Tuning a nanobody against a tRNA-binding domain

The target is a tRNA-binding domain-containing protein, or possibly one domain of it. Its site combines strands and loops, with hydrophobic side chains, exposed backbone and several positive charges.

Target sequence: MESQDKNLELIQFADFLKVEIRVGTIVSVEDYPEARKPAYKLTIDFGELGVKKSSAQITDRYPKETLLGKQVIAVVNFPKKQIGKFISEVLTLGLPDENGHVVLLEPTYKIPNGGRLF

Starting nanobody (VHH) sequence: AVQLQASGGGFVQPGGSLRLSCAASGFTVSFVYMGWFRQAPGKEREFVSYINAGGDSTYYEDSVKGRFTISRDNSKNTVYLQMNSLRAEDTATYYCAATLLFAGLESPEAYDYWGQGTQVTVSS

Structure prediction before any mutation:
Amino acid sequence: MESQDKNLELIQFADFLKVEIRVGTIVSVEDYPEARKPAYKLTIDFGELGVKKSSAQITDRYPKETLLGKQVIAVVNFPKKQIGKFISEVLTLGLPDENGHVVLLEPTYKIPNGGRLF
Amino acid sequence: AVQLQASGGGFVQPGGSLRLSCAASGFTVSFVYMGWFRQAPGKEREFVSYINAGGDSTYYEDSVKGRFTISRDNSKNTVYLQMNSLRAEDTATYYCAATLLFAGLESPEAYDYWGQGTQVTVSS
Repeated sequence: MESQDKNLELIQFADFLKVEIRVGTIVSVEDYPEARKPAYKLTIDFGELGVKKSSAQITDRYPKETLLGKQVIAVVNFPKKQIGKFISEVLTLGLPDENGHVVLLEPTYKIPNGGRLF
Repeated sequence: AVQLQASGGGFVQPGGSLRLSCAASGFTVSFVYMGWFRQAPGKEREFVSYINAGGDSTYYEDSVKGRFTISRDNSKNTVYLQMNSLRAEDTATYYCAATLLFAGLESPEAYDYWGQGTQVTVSS
């Protein structure tokens, strides 16, 4: 275990609550031609929190048509990030598969947009 | 606190090799995307390579593909850039960086945490 230990820093409940993680539904998917790698611009409806934009290099696993109406999980309380002319408003969450392609996170059942992860 | 420490630069003749190291503290390198960038005098910082979070998938700028290898040693919490068959055009300050984003990974603007640079000079 010495080789795997030891950047695990324990947190408190209050630390967990600082990260605001919400469910949203993808309502628009556009190609992101300014990106050097194939990517999408996502428009995501977070219910009462409003509609937010994100970008994602997910073209390997997700044809555009499979994304409309899909729920995703995102951090909504980072500062906005400017990437070229695009402003990313939320951090859409995903996990890399064994080939390094991103797999999105979603609830196993649909829930109301804006639902907070706890 | 999050820190990235890049090292291993130096002077080398064309065709030579160097290995750069990027040691991280304050986070686990396998939980984020780690990238290498370089900047020659008078030029913009350019993408070199990245390694994915959690896996061993790697990506390279076309001009270094087949010559450079990014790798990760979890026991030392360190990412490496092995640079072989070096050319004069590879002369630059090399920077390592980290991000949680999985878009725009070839763009410096996607990375929030940066190491200080290490100089690589390739000259005959």

Numbering runs sequentially along each chain and follows no antibody scheme. Nothing here is measured: all structures and outcomes are computed predictions.

At the start, the binder engages mostly through its third complementarity-determining loop, CDR3, which lies against target Ser55 through Ile58 and also reaches target Lys37, Lys81, Leu91, Thr92 and Val102. Each design makes one substitution in the best binder so far, called the reference.

1. Does Phe102 to Val in CDR3 give the binder better affinity than the reference has? Prediction: No, poorer affinity. Binder Phe102 rests against target Ala56, Ile58, Thr92 and Val102, and forms a backbone-to-backbone hydrogen bond with target Gln57. With valine, the binder cannot be placed reliably. A short, branched side chain probably cannot span the surface that the ring covers.

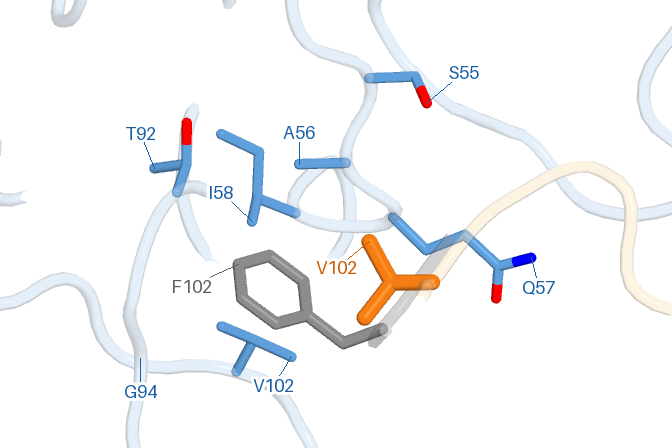
Phe102 to Val, with the old side chain gray, the new one orange and target residues, including Ala56, Ile58 and Thr92, blue. Here and below, any dashes link polar atoms that lie close in one sampled model; the text counts only contacts that most of the models share.

2. After Asp112 to Leu in CDR3, does the binder hold the target more or less avidly? Prediction: Less avidly, it seems. Binder Asp112 forms a salt bridge with target Lys81, and the variant has no dependable modelled arrangement. Leucine is similar in shape but uncharged, so losing the charge pair is the likely cost.

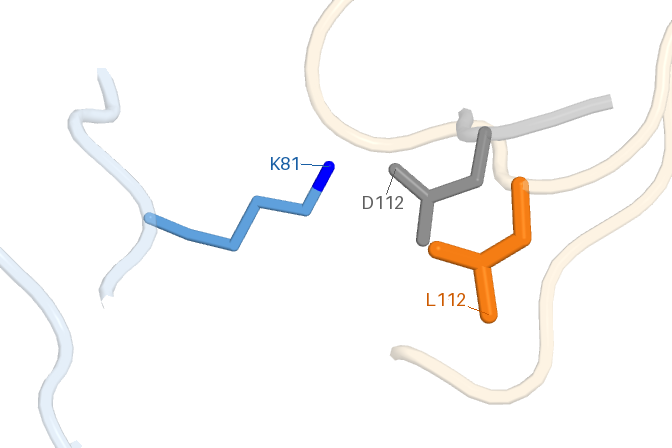
Asp112 to Leu, shown with target Lys81.

3. Is Ala103 to Gln in CDR3 a gain-of-affinity substitution? Prediction: No, it reduces affinity. The alanine methyl group sits against target Ser55 and Ala56. How the glutamine variant docks is uncertain, but its longer, polar side chain may not fit so close to the target strand.

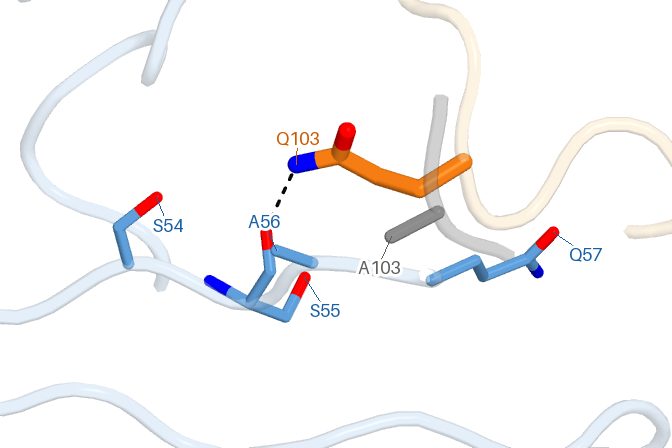
Ala103 to Gln, with target Ser54 through Gln57.

4. Should we expect Tyr50 to Asn in CDR2 to boost binding? Prediction: No, expect a decline. Binder Tyr50 only grazes target Gln57, yet its replacement leaves the complex poorly defined. So light a contact does not explain the loss. The ring may instead support the binder's own loops.

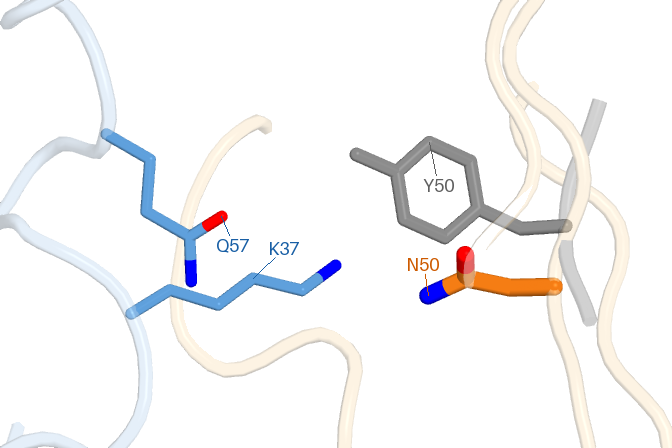
Tyr50 to Asn, with target Lys37 and Gln57.

5. Does the CDR3 variant Ala103 to Val gain or lose affinity compared with the reference? Prediction: It loses affinity. Alanine's fit against target Ser55 and Ala56 gives way to an unsettled binding mode. Valine is nonpolar and still fares poorly, as glutamine does, which suggests that size is the problem at this position.

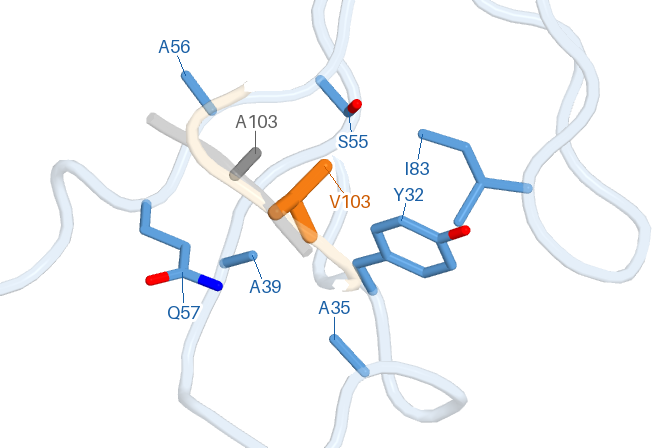
Ala103 to Val, with target residues including Tyr32, Ser55, Ala56 and Ile83.

6. In which direction does Phe102 to Ile in CDR3 shift affinity? Prediction: Downward; affinity likely drops. No trustworthy placement emerges to replace the ring's contacts with target Ala56, Ile58, Thr92 and Val102. Isoleucine is larger than valine and strongly hydrophobic, so hydrophobicity alone seems insufficient. The reach and flatness of an aromatic ring may be what counts.

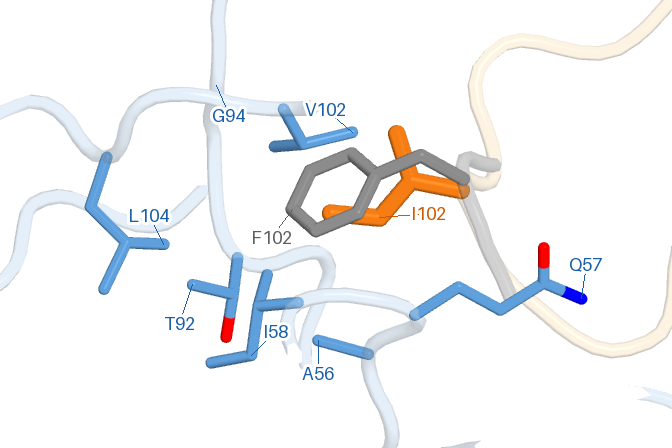
Phe102 to Ile, with target residues including Ala56, Ile58, Thr92 and Val102.

7. Does Leu101 to Pro in CDR3 give better affinity than the reference has? Prediction: No, poorer affinity. Binder Leu101 leans on target Lys81, whose long side chain offers nonpolar surface as well as charge. The variant's position on the target is unclear. Proline has less reach and restricts the backbone, either of which could disturb the loop beside binder Phe102.

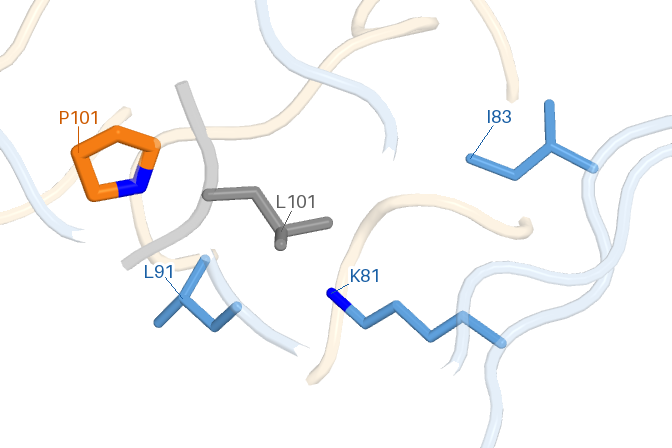
Leu101 to Pro, with target Lys81, Ile83 and Leu91.

8. After Leu101 to Val in CDR3, does the binder bind more or less avidly? Prediction: Less avidly, it seems. Leucine reaches target Lys81, whereas the valine variant finds no convincing fit. Valine lacks proline's ring, so the shared drawback may be shorter reach or crowding near the backbone. The starting sequence remains the reference.

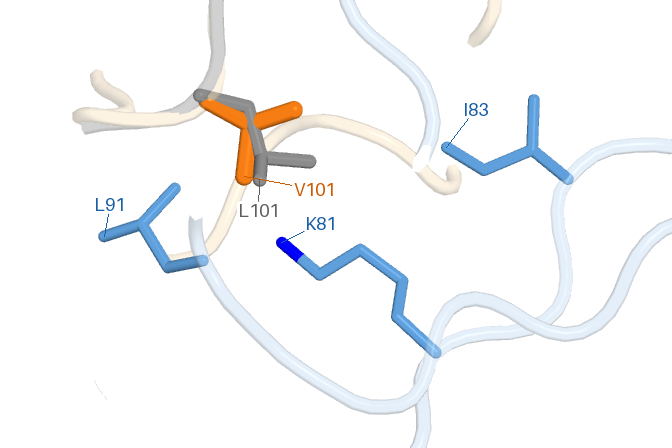
Leu101 to Val, with target Lys81, Ile83 and Leu91.

9. Is Gly104 to Met in CDR3 a gain-of-affinity substitution? Prediction: Yes, affinity improves. Glycine merely brushes target Gln57, while methionine extends to target Tyr32, Ala35 and Ile83. A flexible side chain suits this largely nonpolar patch, and the gain plausibly comes from covering surface that glycine cannot reach. Met104 is carried forward in the new reference.

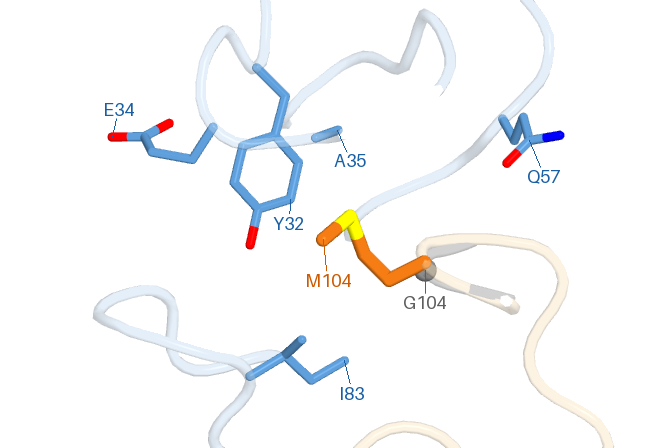
Gly104 to Met, with target Tyr32, Glu34, Ala35, Gln57 and Ile83.

10. Should we expect Gly55 to Met in CDR2 to boost binding? Prediction: No, expect no change. Binder Gly55 has no consistent partner on the target, and methionine settles against target Pro96 and Glu98. This contact may be too peripheral to repay the cost of ordering a long side chain. The reference keeps glycine.

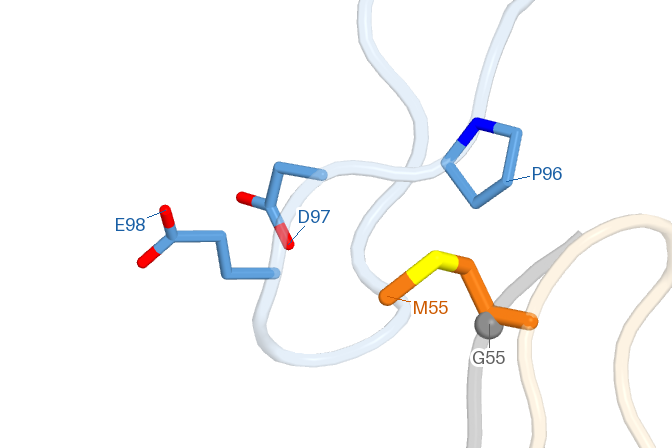
Gly55 to Met, with target Pro96, Asp97 and Glu98.

11. Does the CDR3 variant Met104 to Asn gain or lose affinity compared with the reference? Prediction: Neither; affinity is roughly conserved. Asparagine gives up target Ala35, stays against target Tyr32 and Ile83, and adds hydrogen bonds to target Tyr32 and Ser55. Binder Leu101 also regains its packing against target Lys81. Polar contacts apparently compensate for reduced nonpolar coverage, so this patch seems to accept either chemistry. Met104 stays.

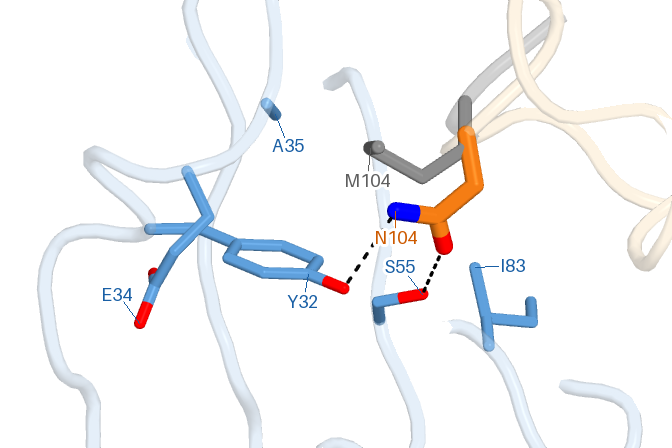
Met104 to Asn, with target residues including Tyr32, Ala35, Ser55 and Ile83.

12. In which direction does Tyr50 to Gly in CDR2 shift affinity? Prediction: Downward; affinity likely drops sharply. Binder Tyr50 makes only glancing contact with target Lys37 and Gln57, but without its side chain the binder has no reliable placement. Again, the contacts do not account for the result. Both replacements are consistent with a structural role for the ring.

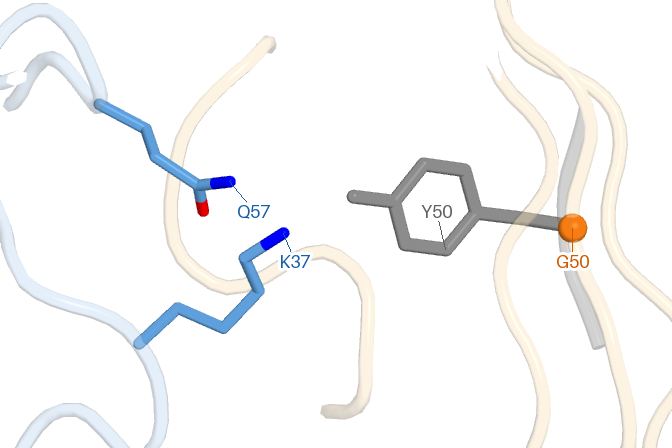
Tyr50 to Gly, laid onto the earlier design's pose, with target Lys37 and Gln57.

13. Does Leu101 to Pro, now in a CDR3 carrying Met104, give better affinity than the reference has? Prediction: No, much poorer affinity. In this reference, leucine only skims target Ser55, Lys81, Ile83 and Leu91, and proline again leaves the docking unresolved. A large loss at such a lightly engaged position suggests that leucine also helps maintain the loop's shape.

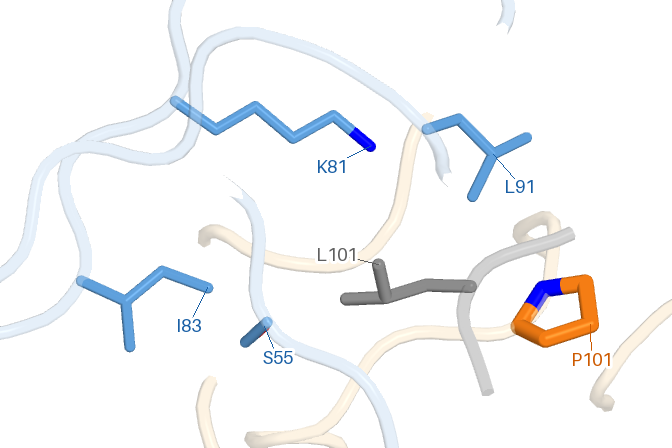
Leu101 to Pro, with target Ser55, Lys81, Ile83 and Leu91.

14. After Gly55 to Trp in CDR2, does the binder bind more or less avidly? Prediction: Apparently neither; binding looks unchanged. Where glycine makes no lasting contact, tryptophan lies across target Pro96, Asp97 and Glu98 and hydrogen bonds to the backbone of the first two. As with methionine, added contacts bring no clear benefit, perhaps because displacing water from this acidic stretch offsets them. Gly55 stays.

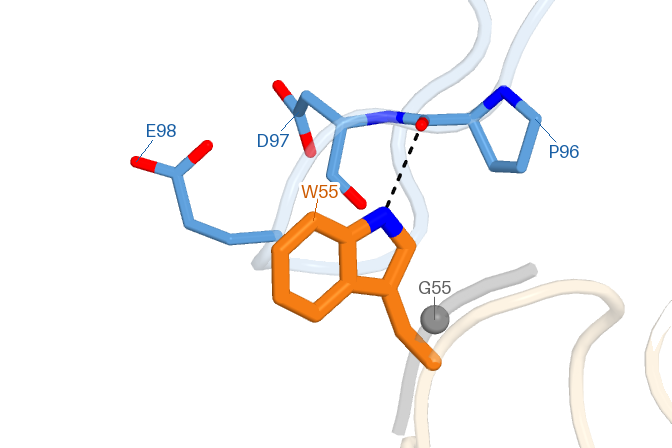
Gly55 to Trp, with target Pro96, Asp97 and Glu98.

15. Is Tyr59 to Asp in CDR2 a gain-of-affinity substitution? Prediction: Yes, affinity improves. Tyrosine rests on target Lys37. Aspartate keeps that contact and adds both packing and a salt bridge with target Arg36. The arginine loses its salt bridge to binder Glu61 but gains one to binder Asp62, along with packing from binder Phe47 and a hydrogen bond from the backbone of binder Tyr60. A negative charge suits this basic loop, although the benefit may come from the whole rearrangement. Asp59 joins Met104 in the reference.

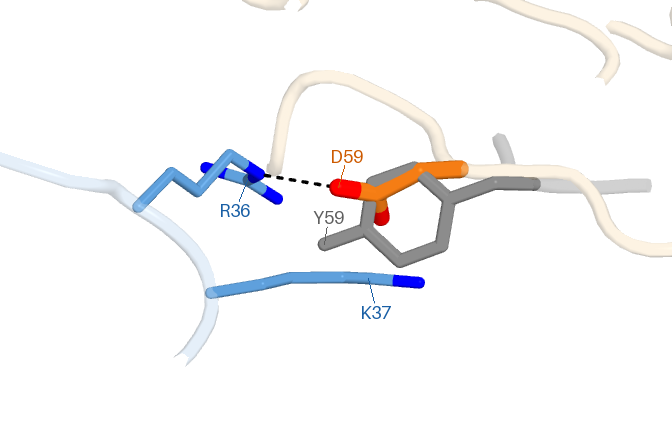
Tyr59 to Asp, with target Arg36 and Lys37.

16. Should we expect Ala103 to Asn in CDR3 to boost binding? Prediction: No, expect a steep decline. Alanine still nestles against target Ser55 and Ala56, while asparagine yields no well-defined complex. Glutamine, valine and asparagine differ in chemistry but are all larger than alanine, so lack of room is the simplest inference.

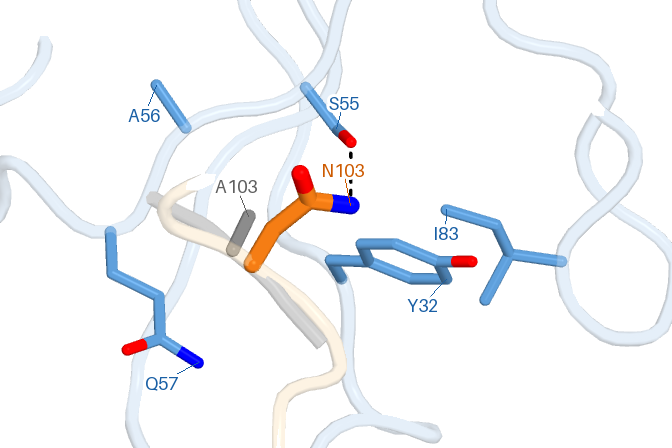
Ala103 to Asn, with target residues including Ser55, Ala56 and Gln57.

17. Does the CDR2 variant Asn52 to Pro gain or lose affinity compared with the reference? Prediction: It gains affinity. Binder Asn52 hydrogen bonds to the backbone of target Gly100, whereas proline has no persistent target contact. The contacts therefore do not explain the gain. Proline might hold CDR2 in a favorable shape, but that is conjecture. Pro52 is carried forward.

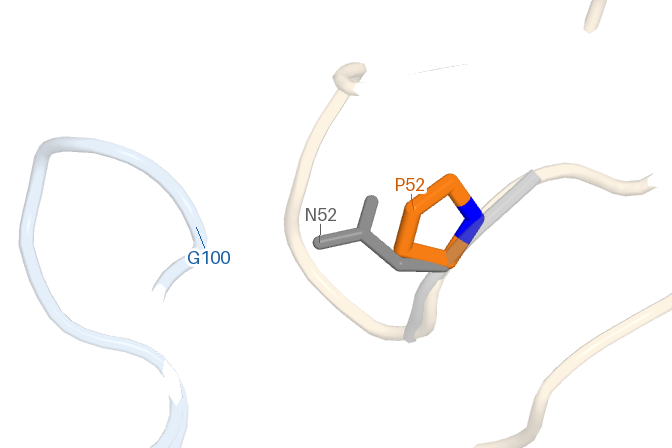
Asn52 to Pro, with target Gly100.

18. In which direction does Phe102 to Tyr in CDR3 shift affinity? Prediction: Upward; affinity likely rises. Tyrosine retains the packing against target Ala56, Thr92 and Val102 and the backbone pairing with target Gln57. It gives up packing against target Ile58 and Leu93 but adds a hydrogen bond to the backbone of target Thr92. Elsewhere, the backbone of binder Thr58 gains a hydrogen bond to target Lys37, and binder Asp59 loses its packing against target Arg36 while keeping the salt bridge. The likely advantage is a ring that now also carries a hydroxyl to meet the target backbone. Tyr102 is kept.

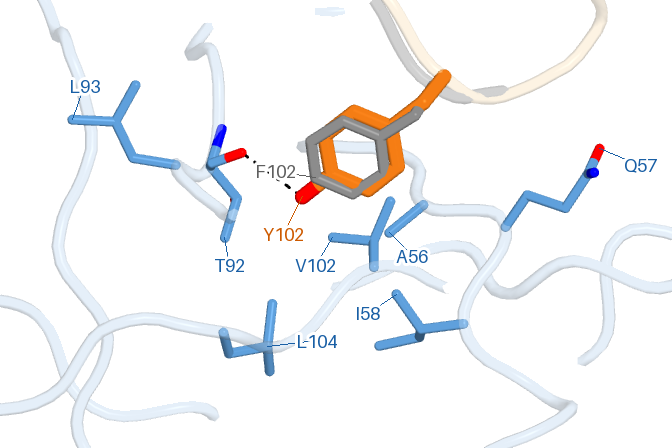
Phe102 to Tyr, with target residues including Ala56, Gln57, Thr92 and Val102.

The best design overall combines Asn52 to Pro, Tyr59 to Asp, Phe102 to Tyr and Gly104 to Met. It is predicted to bind far better than the starting nanobody, and its interface is modelled with confidence.

Final sequence: AVQLQASGGGFVQPGGSLRLSCAASGFTVSFVYMGWFRQAPGKEREFVSYIPAGGDSTDYEDSVKGRFTISRDNSKNTVYLQMNSLRAEDTATYYCAATLLYAMLESPEAYDYWGQGTQVTVSS

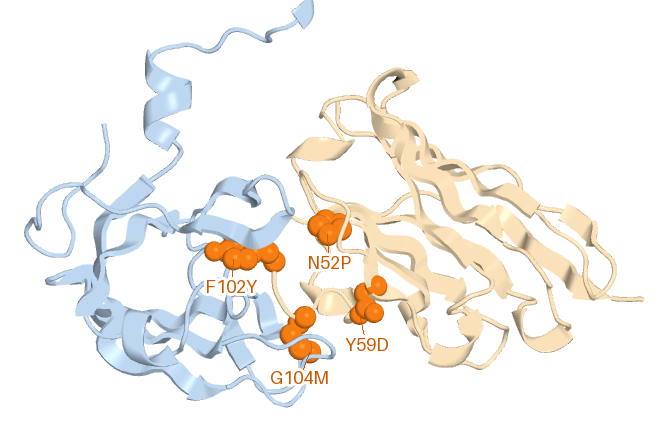
The whole final complex, with the target pale blue, the binder pale orange and the side chains that differ from the start as orange spheres.

The predictions favor a binder centered on CDR3. Position 102 wants an aromatic ring against target Ala56, Thr92 and Val102, preferably tyrosine, which also hydrogen bonds to the target backbone. Position 103 is best left as a small alanine. Position 104 benefits from a side chain that reaches target Tyr32 and Ile83, with methionine and asparagine serving about equally. Binder Leu100 and Leu101 supply nonpolar contact with target Leu91 and Lys81, respectively.

Around that center, the predictions favor acidic side chains facing the target's basic ones: binder Asp112 opposite target Lys81, and binder Asp59, accompanied by framework Asp62, opposite target Arg36. They also favor binder Tyr50 and Pro52, possibly for loop shape, since neither makes much contact.

The substitutions to avoid are branched aliphatic residues at binder position 102, larger side chains at 103, proline or valine at 101, small replacements for Tyr50, and a nonpolar replacement for Asp112. Bulk at binder position 55 is tolerated, but its extra contacts bring no predicted gain in affinity.